Researcher: How does a binder grip a surface where greasy leucines sit among charged arginines? It has to cover the nonpolar patches without stranding a charge. The target is a sigma factor-like helix-turn-helix DNA-binding protein from Kineosporia, possibly just one domain, and the binder is a 71-residue minibinder.

Target: MTAIEHRATGHASALEQVKSWVRRYCLASLLGTPGAAHTADLVTQAVYADVRAALRSHRAQSPTFEAFVYQAMVWQLRHVERPQPAPAGSALHHLPDHLREVLLLRTAAGLSAEQTARALSLPTEAVMAAQHQALQVLRRFGLPG

Starting binder: NKEKKEKREEALAREYEEFGQLFAKEAKKGSKDSKDREKRIEELKLLLEVAFAFFRKELEDVEEEFEEEDD

Predicted complex (target, then binder):
């Protein structure tokens, strides 16, 4: 029993890491909205359940593990009750979606450039270019927070 | 309750420490051109500043979460 359970520890560690960066991404994505923490927790729980089920079934819905997690996360964010946008004016709201997603994965979620590239199904060079562009926008409008 | 908050804060701090180590390694990767490396380091510094802003918000959220008692 114990040895078999410990062989599954690799999946548990991966799940905990995914849960952590998903929550951070969600919090950053919802920055400034009422109930952001509650909504982030709901999305994180839903994504965790999706990932755990996929790991048990050995099914891949996307080219990479990171892409699967990211797609599940975006889906859940779109389908959770959205709080009203109230405050506008965050520097993040000035970013086009494709720049913002790279920035949030690289900073809030803490993914490497390579992990971010896998999550978005992009070449690493495209991630670096988007990262540069996003930072240029932030320099004009101030850092998030 | 206090013990759970401290464990959560310690786990969060460790995650951000690992994040900083990742950035340091990325700063050293792949380039022998000092100008290209210098530009990459400056960009990683800015990324780190953005990440630190999120870290501060997470710490504030942890404080609020444990002060409320219920969800």
């Amino acid at each position: 029993m114990t040895a078999i359970e410990h062989r599954a520890t690799g999946h548990a560690s991966a799940l905990e890491q995914v849960k952590s960066w998903v929550r951070r991404y969600c919090l950053a994505s919802l920055l400034g909205t009422p109930g952001a923490a509650h909504t982030a927790d709901l999305v994180t729980q839903a994504v965790y359940a999706d990932v755990r089920a996929a790991l048990r079934s050995h099914r891949a819905q996307s080219p990479t593990f990171e892409a699967f997690v990211y797609q599940a996360m975006v889906w859940q964010l779109r389908h959770v009750e959205r709080p009203q946008p109230a405050p506008a004016g965050s520097a993040l709201h000035h970013l086009p979606d494709h720049l913002r997603e790279v920035l949030l994965l690289r900073t809030a979620a803490g993914l490497s450039a390579e992990q971010t590239a896998r999550a978005l199904s992009l070449p690493t060079e495209a991630v670096m270019a988007a990262q540069h562009q996003a930072l240029q926008v932030l320099r004009r409008f101030g850092l998030p927070g | 309750n206090k013990e759970k908050k401290e464990k959560r804060e310690e786990a969060l701090a460790r995650e951000y420490e690992e994040f900083g180590q990742l950035f340091a390694k990325e700063a050293k990767k792949g380039s022998k051109d000092s100008k290209d490396r210098e530009k990459r380091i400056e960009e990683l510094k800015l990324l780190l500043e953005v990440a630190f802003a999120f870290f501060r918000k997470e710490l504030e959220d942890v404080e609020e979460e444990f002060e409320e008692e219920d969800d």

Modeller: Every structure and outcome here is a computed prediction, with no experiment behind it. Each candidate is compared with the reference, the best design so far.

Researcher: Binder F54, in helix 2, rests against target A28, L92, L104, T107, A108 and P144. Does F54S disrupt association?

Modeller: Yes, severely, in the prediction. No reliable bound arrangement emerges, probably because a small polar serine leaves that nonpolar pocket empty.

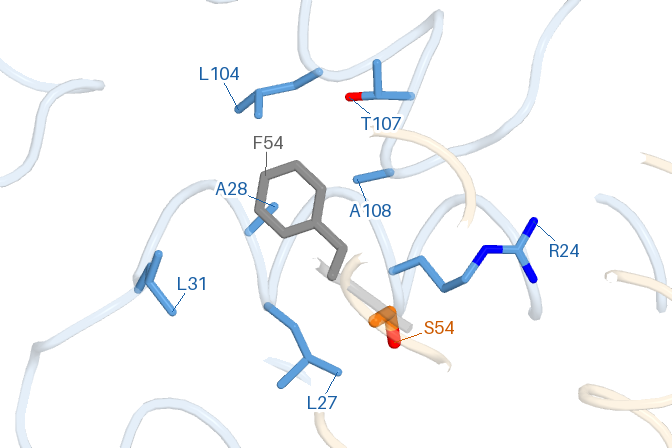
F54S overlaid on the reference pose near target A28, L104 and T107, with the old side chain gray, the new one orange and target residues blue. Dashes in these pictures mark polar contacts in a single prediction; the description keeps to bonds found in a majority of the models.

Researcher: Binder R8 lies near target R23, E15 bonds with target S20 and R24, E43 hydrogen-bonds to target H132, and E58 touches target R24 and L27. Is R8V/E15K/E43F/E58M a stronger or weaker binder?

Modeller: Much weaker, as predicted, with no dependable pose. Lysine facing target R24 could turn attraction into repulsion, but four simultaneous substitutions obscure the cause.

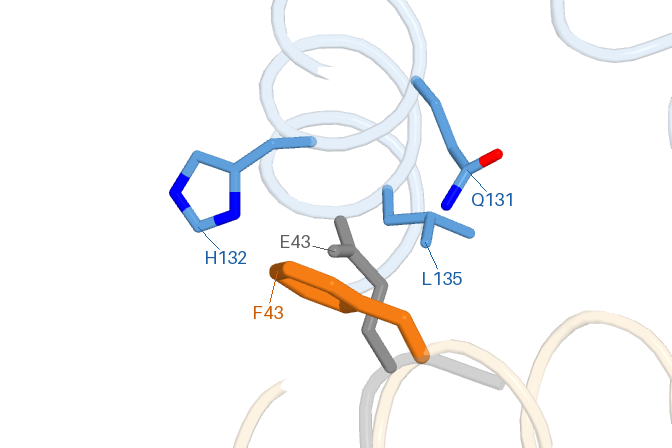
E43F overlaid on the reference pose beside target Q131, H132 and L135.

Researcher: Binder E43 also leans on target L135, while L47 contacts target R106, T107, Q131 and L135. Does E43I/L47D favour binding or disfavour it?

Modeller: It is predicted to disfavour it strongly, and the placement becomes uncertain. Burying aspartate and losing the hydrogen bond could both contribute.

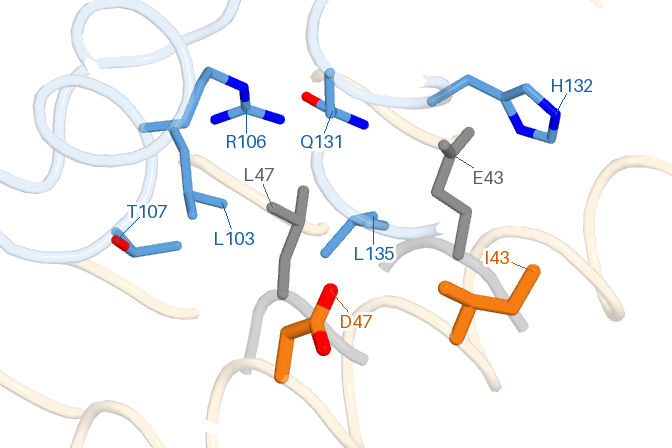
E43I/L47D overlaid on the reference pose near target T107, H132 and L135.

Researcher: Binder E58 lies against target R24 and L27. Should I expect E58R to leave binding intact or change it?

Modeller: Expect a large change for the better. R58 keeps the contact with target L27, and binder F19 gains one with target R24. Yet R58 sits near the like-charged target R23, so the contacts explain this poorly. E58R enters the reference.

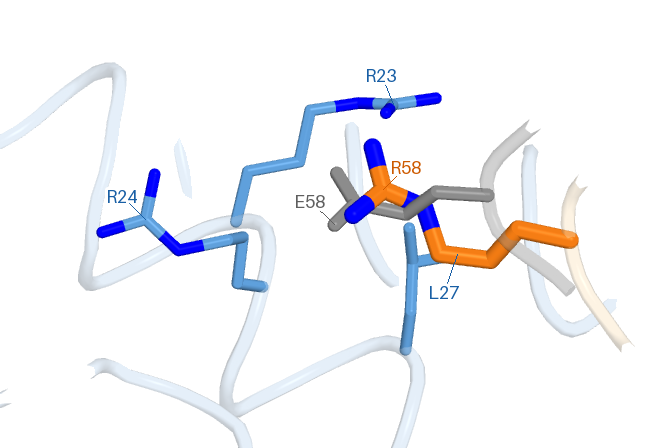
E58R beside target R23, R24 and L27.

Researcher: Binder L22, in helix 1, touches target loop residue G110. How do you rate L22F?

Modeller: Most likely very harmful to predicted binding, with no trustworthy pose. A broad, rigid ring may not fit so close to the loop's backbone.

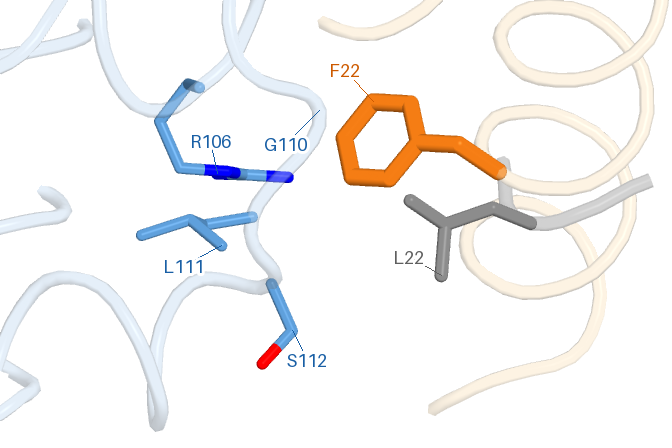
L22F beside target G110, L111 and S112.

Researcher: Binder V50 contacts target T107 and P144, and A51 contacts that same threonine. Tighter or looser binding after V50I/A51S?

Modeller: Tighter, the prediction says. I50 additionally reaches target L103 and L143, and S51 hydrogen-bonds to the backbone of target T107. Fuller packing and the new bond may both help. The pair is carried forward.

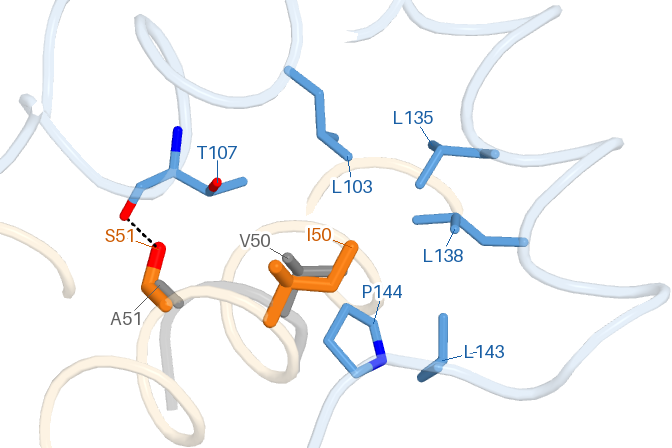
V50I/A51S among target L103, T107, L143 and P144.

Researcher: Binder E26 pairs with target R106 and the backbone of A113. Binder E43 now bonds to target Q131 and H132, L47 sits by target T107 and L135, and A53 grazes target P144 and G145. Does E26R/E43Q/L47M/A53K disrupt association?

Modeller: Yes, predicted association suffers badly and the pose is unresolved. Arginine facing target R106 is a plausible culprit, though nothing isolates it.

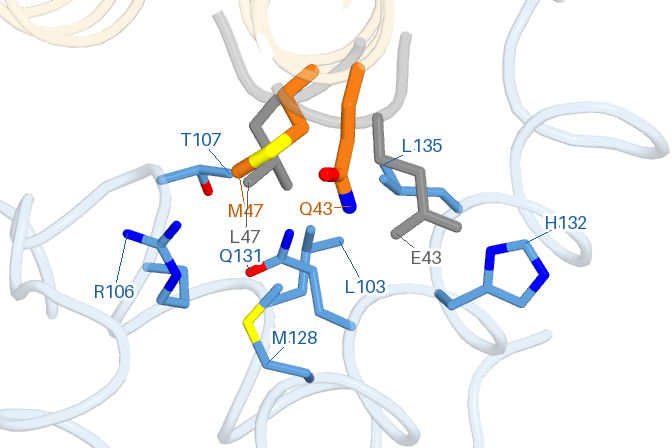
L47M and E43Q near target R106, Q131, H132 and L135.

Researcher: Binder L46 rests on target L135. Is L46E stronger or weaker?

Modeller: Far weaker, by prediction, although E46 still touches target L135 and forms a salt bridge with target R139. The bridge presumably cannot repay the cost of stripping water from a carboxylate beside a leucine.

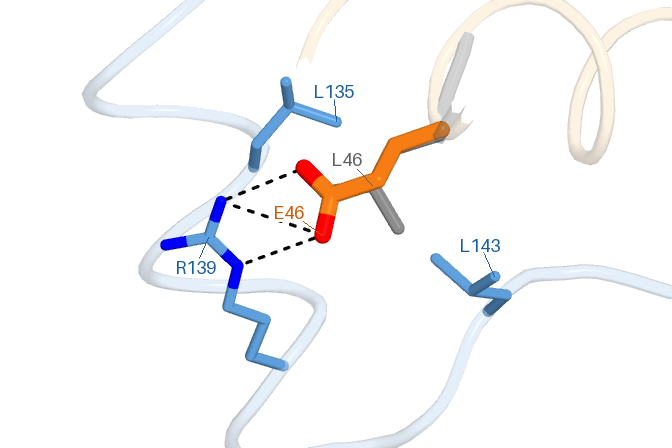
L46E beside target L135, R139 and L143.

Researcher: Binder E43 bonds to target Q131 and H132 and lies against L135. Does E43D favour binding or disfavour it?

Modeller: Neither, the prediction suggests. D43 loses the bond to target Q131 but keeps the H132 bond and L135 contact, which may be enough. Binder R40 meets target M128, while binder L47 leaves target Q131. The reference keeps its glutamate.

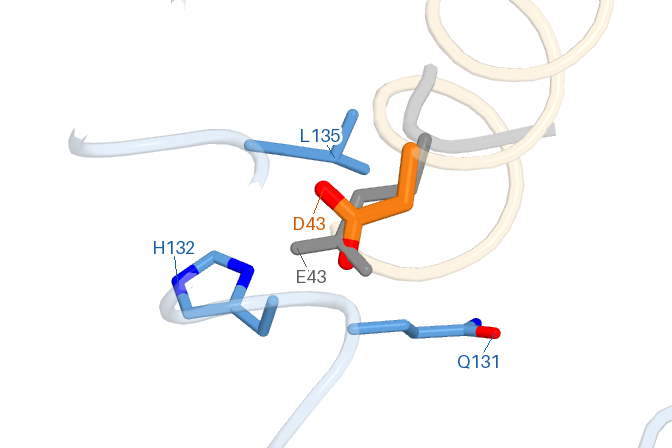
E43D beside target Q131, H132 and L135.

Researcher: Binder K29 brushes target E114, and F54 nestles among target A28, L104, T107 and A108. Will K29R/F54I leave binding intact or change it?

Modeller: Expect a change much for the worse. R29 remains marginal, I54 loses target A28 and L104, and the salt bridge from binder E15 to target R24 disappears. An underfilled pocket is the likelier cause, though unproven.

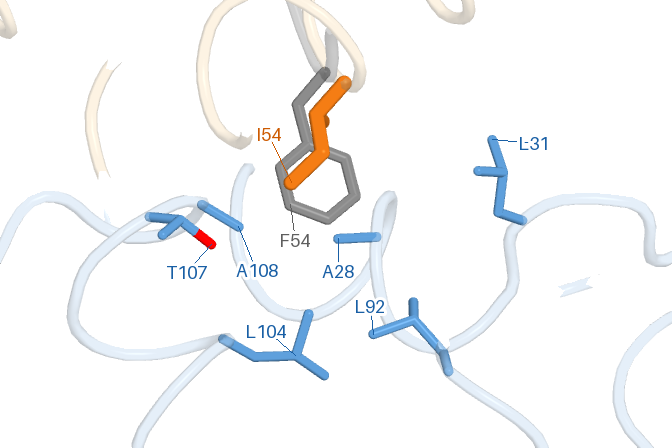
F54I near target A28, L104, T107 and A108.

Researcher: Binder K39 just reaches target H132, a hydrogen-bond partner of binder E43. How do you rate K39R/E43G?

Modeller: Very harmful, most likely, with no settled complex predicted. Glycine removes the side-chain bonds and may loosen the helix, but the arginine's share is unknown.

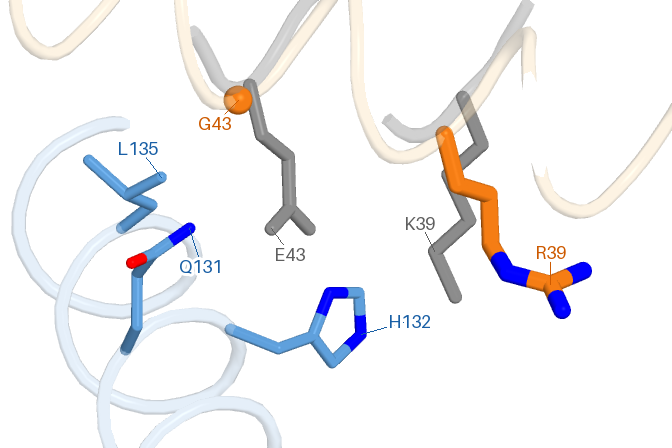
K39R/E43G overlaid on the reference pose near target Q131, H132 and L135.

Researcher: Binder E43 holds target Q131 and H132, L47 and S51 meet target T107, and R58 touches target L27. Tighter or looser after E43N/L47F/S51A/R58S?

Modeller: Predicted to be far looser, with no clear docking position. The ring may crowd the centre, while other substitutions remove a backbone hydrogen bond and the previously helpful arginine.

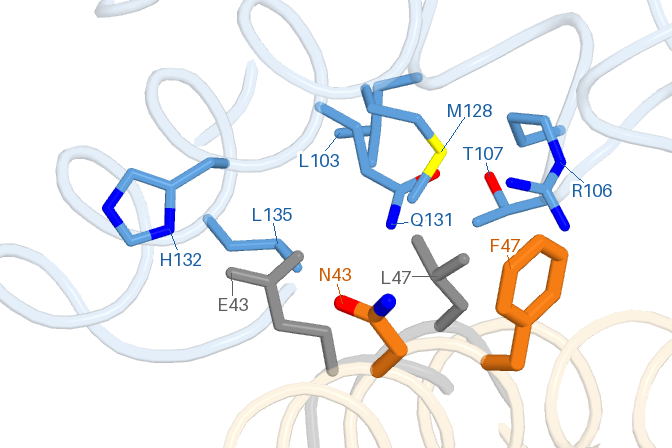
L47F and E43N overlaid on the reference pose near target T107, Q131, H132 and L135.

Researcher: Binder E26 pairs with target R106, and binder E43, L46 and L47 all touch target L135. Does E26A/E43I/L46M/L47F disrupt association?

Modeller: Yes, heavily: the prediction finds no convincing pose. Losing two bonding acids while reshaping the nonpolar centre may be too much.

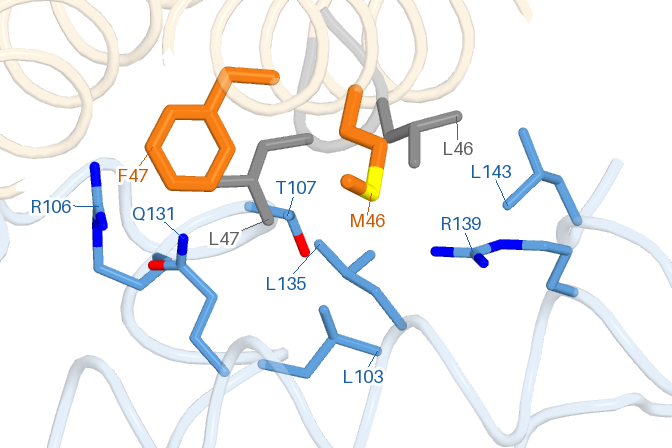
L47F and L46M overlaid on the reference pose near target T107, L135 and R139.

Researcher: Binder E43 bonds to target H132, E49 and A53 skim target L143 and P144 respectively, and F54 fills the pocket by target L104. Is E43R/E49F/A53K/F54L stronger or weaker?

Modeller: Much weaker in the prediction, and its position is undetermined. Charge reversal at 43 and loss of the ring at 54 are both suspects.

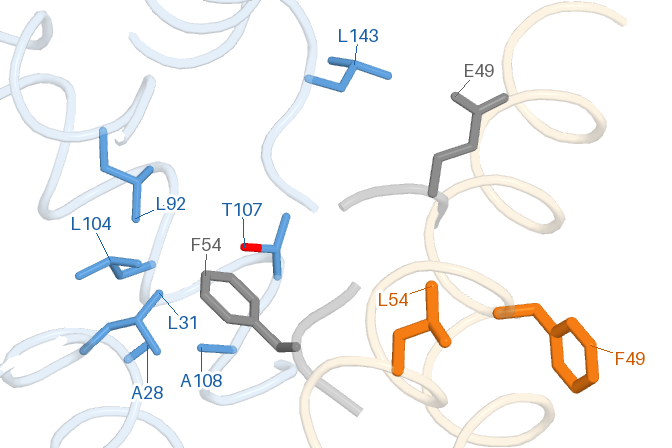
F54L and E49F overlaid on the reference pose near target A28, L104 and L143.

Researcher: Binder F54 spans target A28, L104, T107 and A108. Does F54V alone favour binding or disfavour it?

Modeller: It sharply disfavours predicted binding, leaving no reliable pose. Valine is nonpolar, so greasiness alone seems insufficient. The pocket probably needs the ring's size and shape.

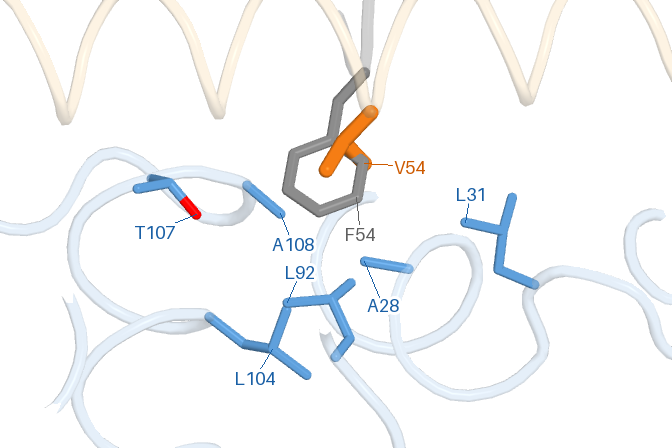
F54V near target A28, L104, T107 and A108.

Researcher: Binder L22 now only grazes target G110, as A53 does target P144 and G145. Will L22I/A53P leave binding intact or change it?

Modeller: A large change for the worse is expected. I22 reaches target S112, but binder K57 loses target L31. Proline may distort helix 2 right beside binder F54, though its effect is not isolated.

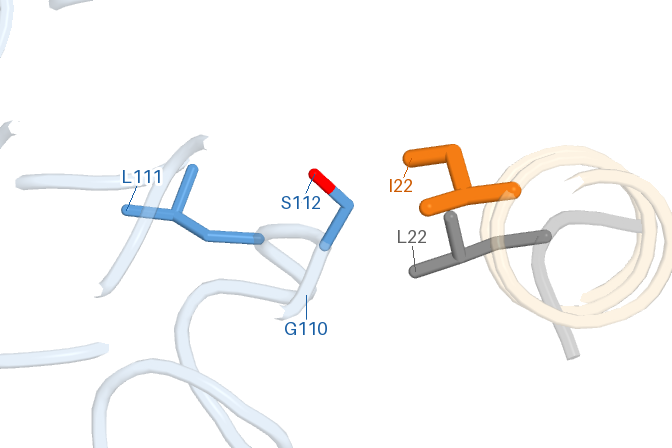
L22I beside target G110, L111 and S112.

Researcher: Binder F19 touches target R24, A108, A109 and G110, and L22 skims that glycine. Binder K25 has no lasting contact, and E43 bonds to target Q131 and H132. How do you rate F19D/L22M/K25R/E43D?

Modeller: Beneficial, most likely, for predicted binding. D19 forms a salt bridge with target R24, and flexible M22 lies along target G110, L111 and S112. Binder E15 regains its bond to target S20. R25 makes no steady contact and E43D was neutral alone, which points tentatively to positions 19 and 22. All four enter the reference.

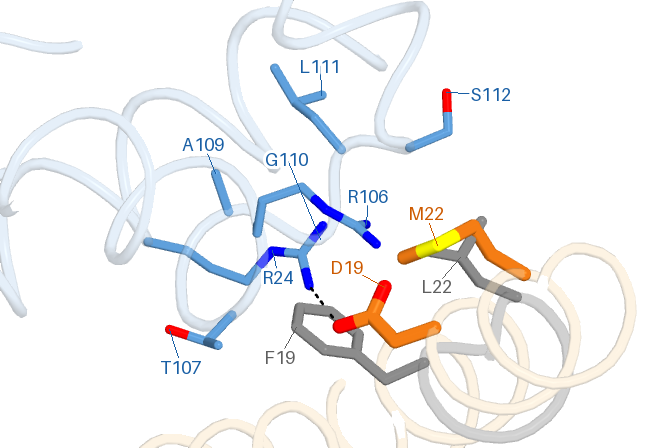
F19D and L22M near target R24, G110, L111 and S112.

Researcher: Binder G20 and G30 have no persistent target contacts. Tighter or looser after G20A/G30Y?

Modeller: Neither, really, as modelled. Y30 reaches target M128, but binder E15 loses target S20 and binder R58 loses target L27. The shifts may cancel, and the reference stands.

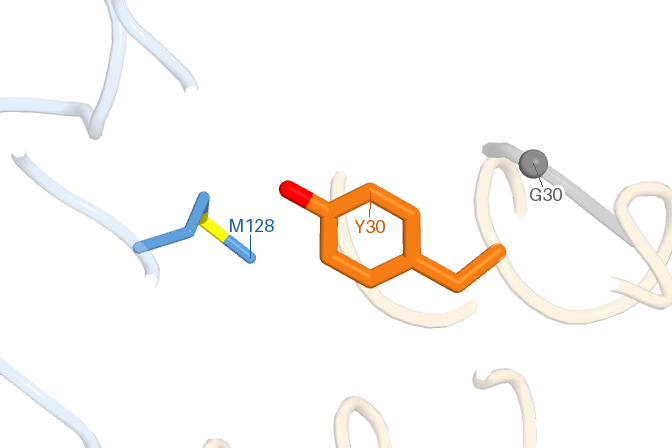
G30Y beside target M128.

Researcher: Binder D19 pairs with target R24, while F55 has no steady target contact. Does D19G/F55A disrupt association?

Modeller: Yes, greatly, according to the prediction. Neither new residue holds the target, and binder I50 loses target L143, though binder D43 and L46 gain target R139. The lost salt bridge may matter, but glycine could also weaken helix 1, and F55 may support the binder's fold.

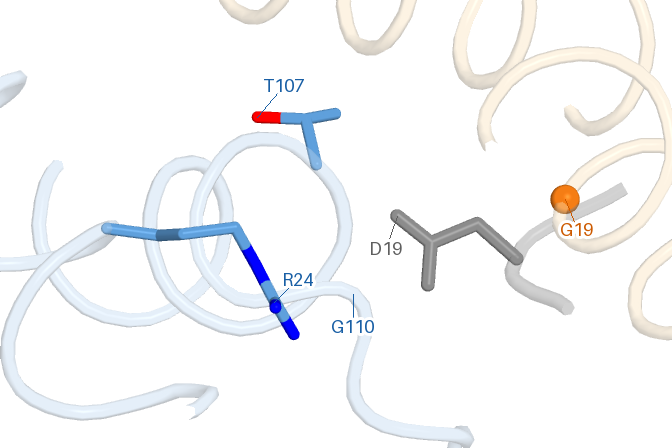
D19G near target R24, T107 and G110.

Researcher: Which design comes out best overall?

Modeller: The one carrying F19D/L22M/K25R/E43D/V50I/A51S/E58R. It is predicted to bind far better than the start, with a confidently modelled interface.

Final binder: NKEKKEKREEALAREYEEDGQMFAREAKKGSKDSKDREKRIEDLKLLLEISFAFFRKRLEDVEEEFEEEDD

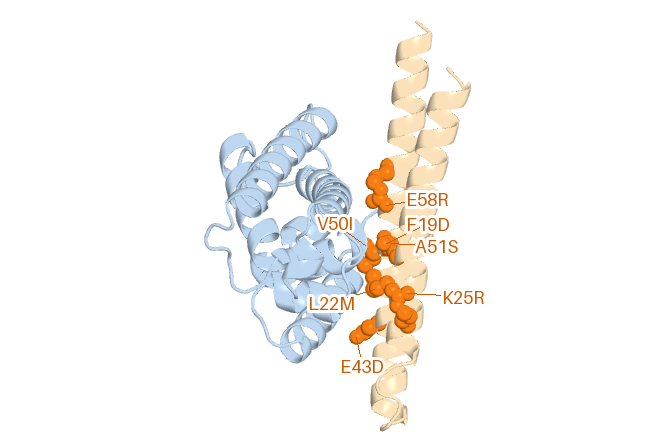
The final complex, with the target pale blue, the binder pale orange and side chains that differ from the start as orange spheres.

Researcher: So what does this target want from a binder?

Modeller: The predictions favour a nonpolar ridge on helix 2: phenylalanine at 54 in the pocket by target A28 and L104, leucines at 46 and 47 against target L135, and isoleucine at 50 reaching target L143 and P144, paired with serine at 51.

Around it, they favour acids at binder 15 and 19 facing target R24, at 26 facing target R106, and at 43 facing target H132, although that evidence comes mostly from combined substitutions. Methionine at binder 22 appears to suit the loop at target G110, and arginine beats glutamate at 58 despite the positive charges nearby.

They argue against shrinking binder F54, placing a ring at 22, or putting charge into the nonpolar ridge, even where it gains a salt bridge.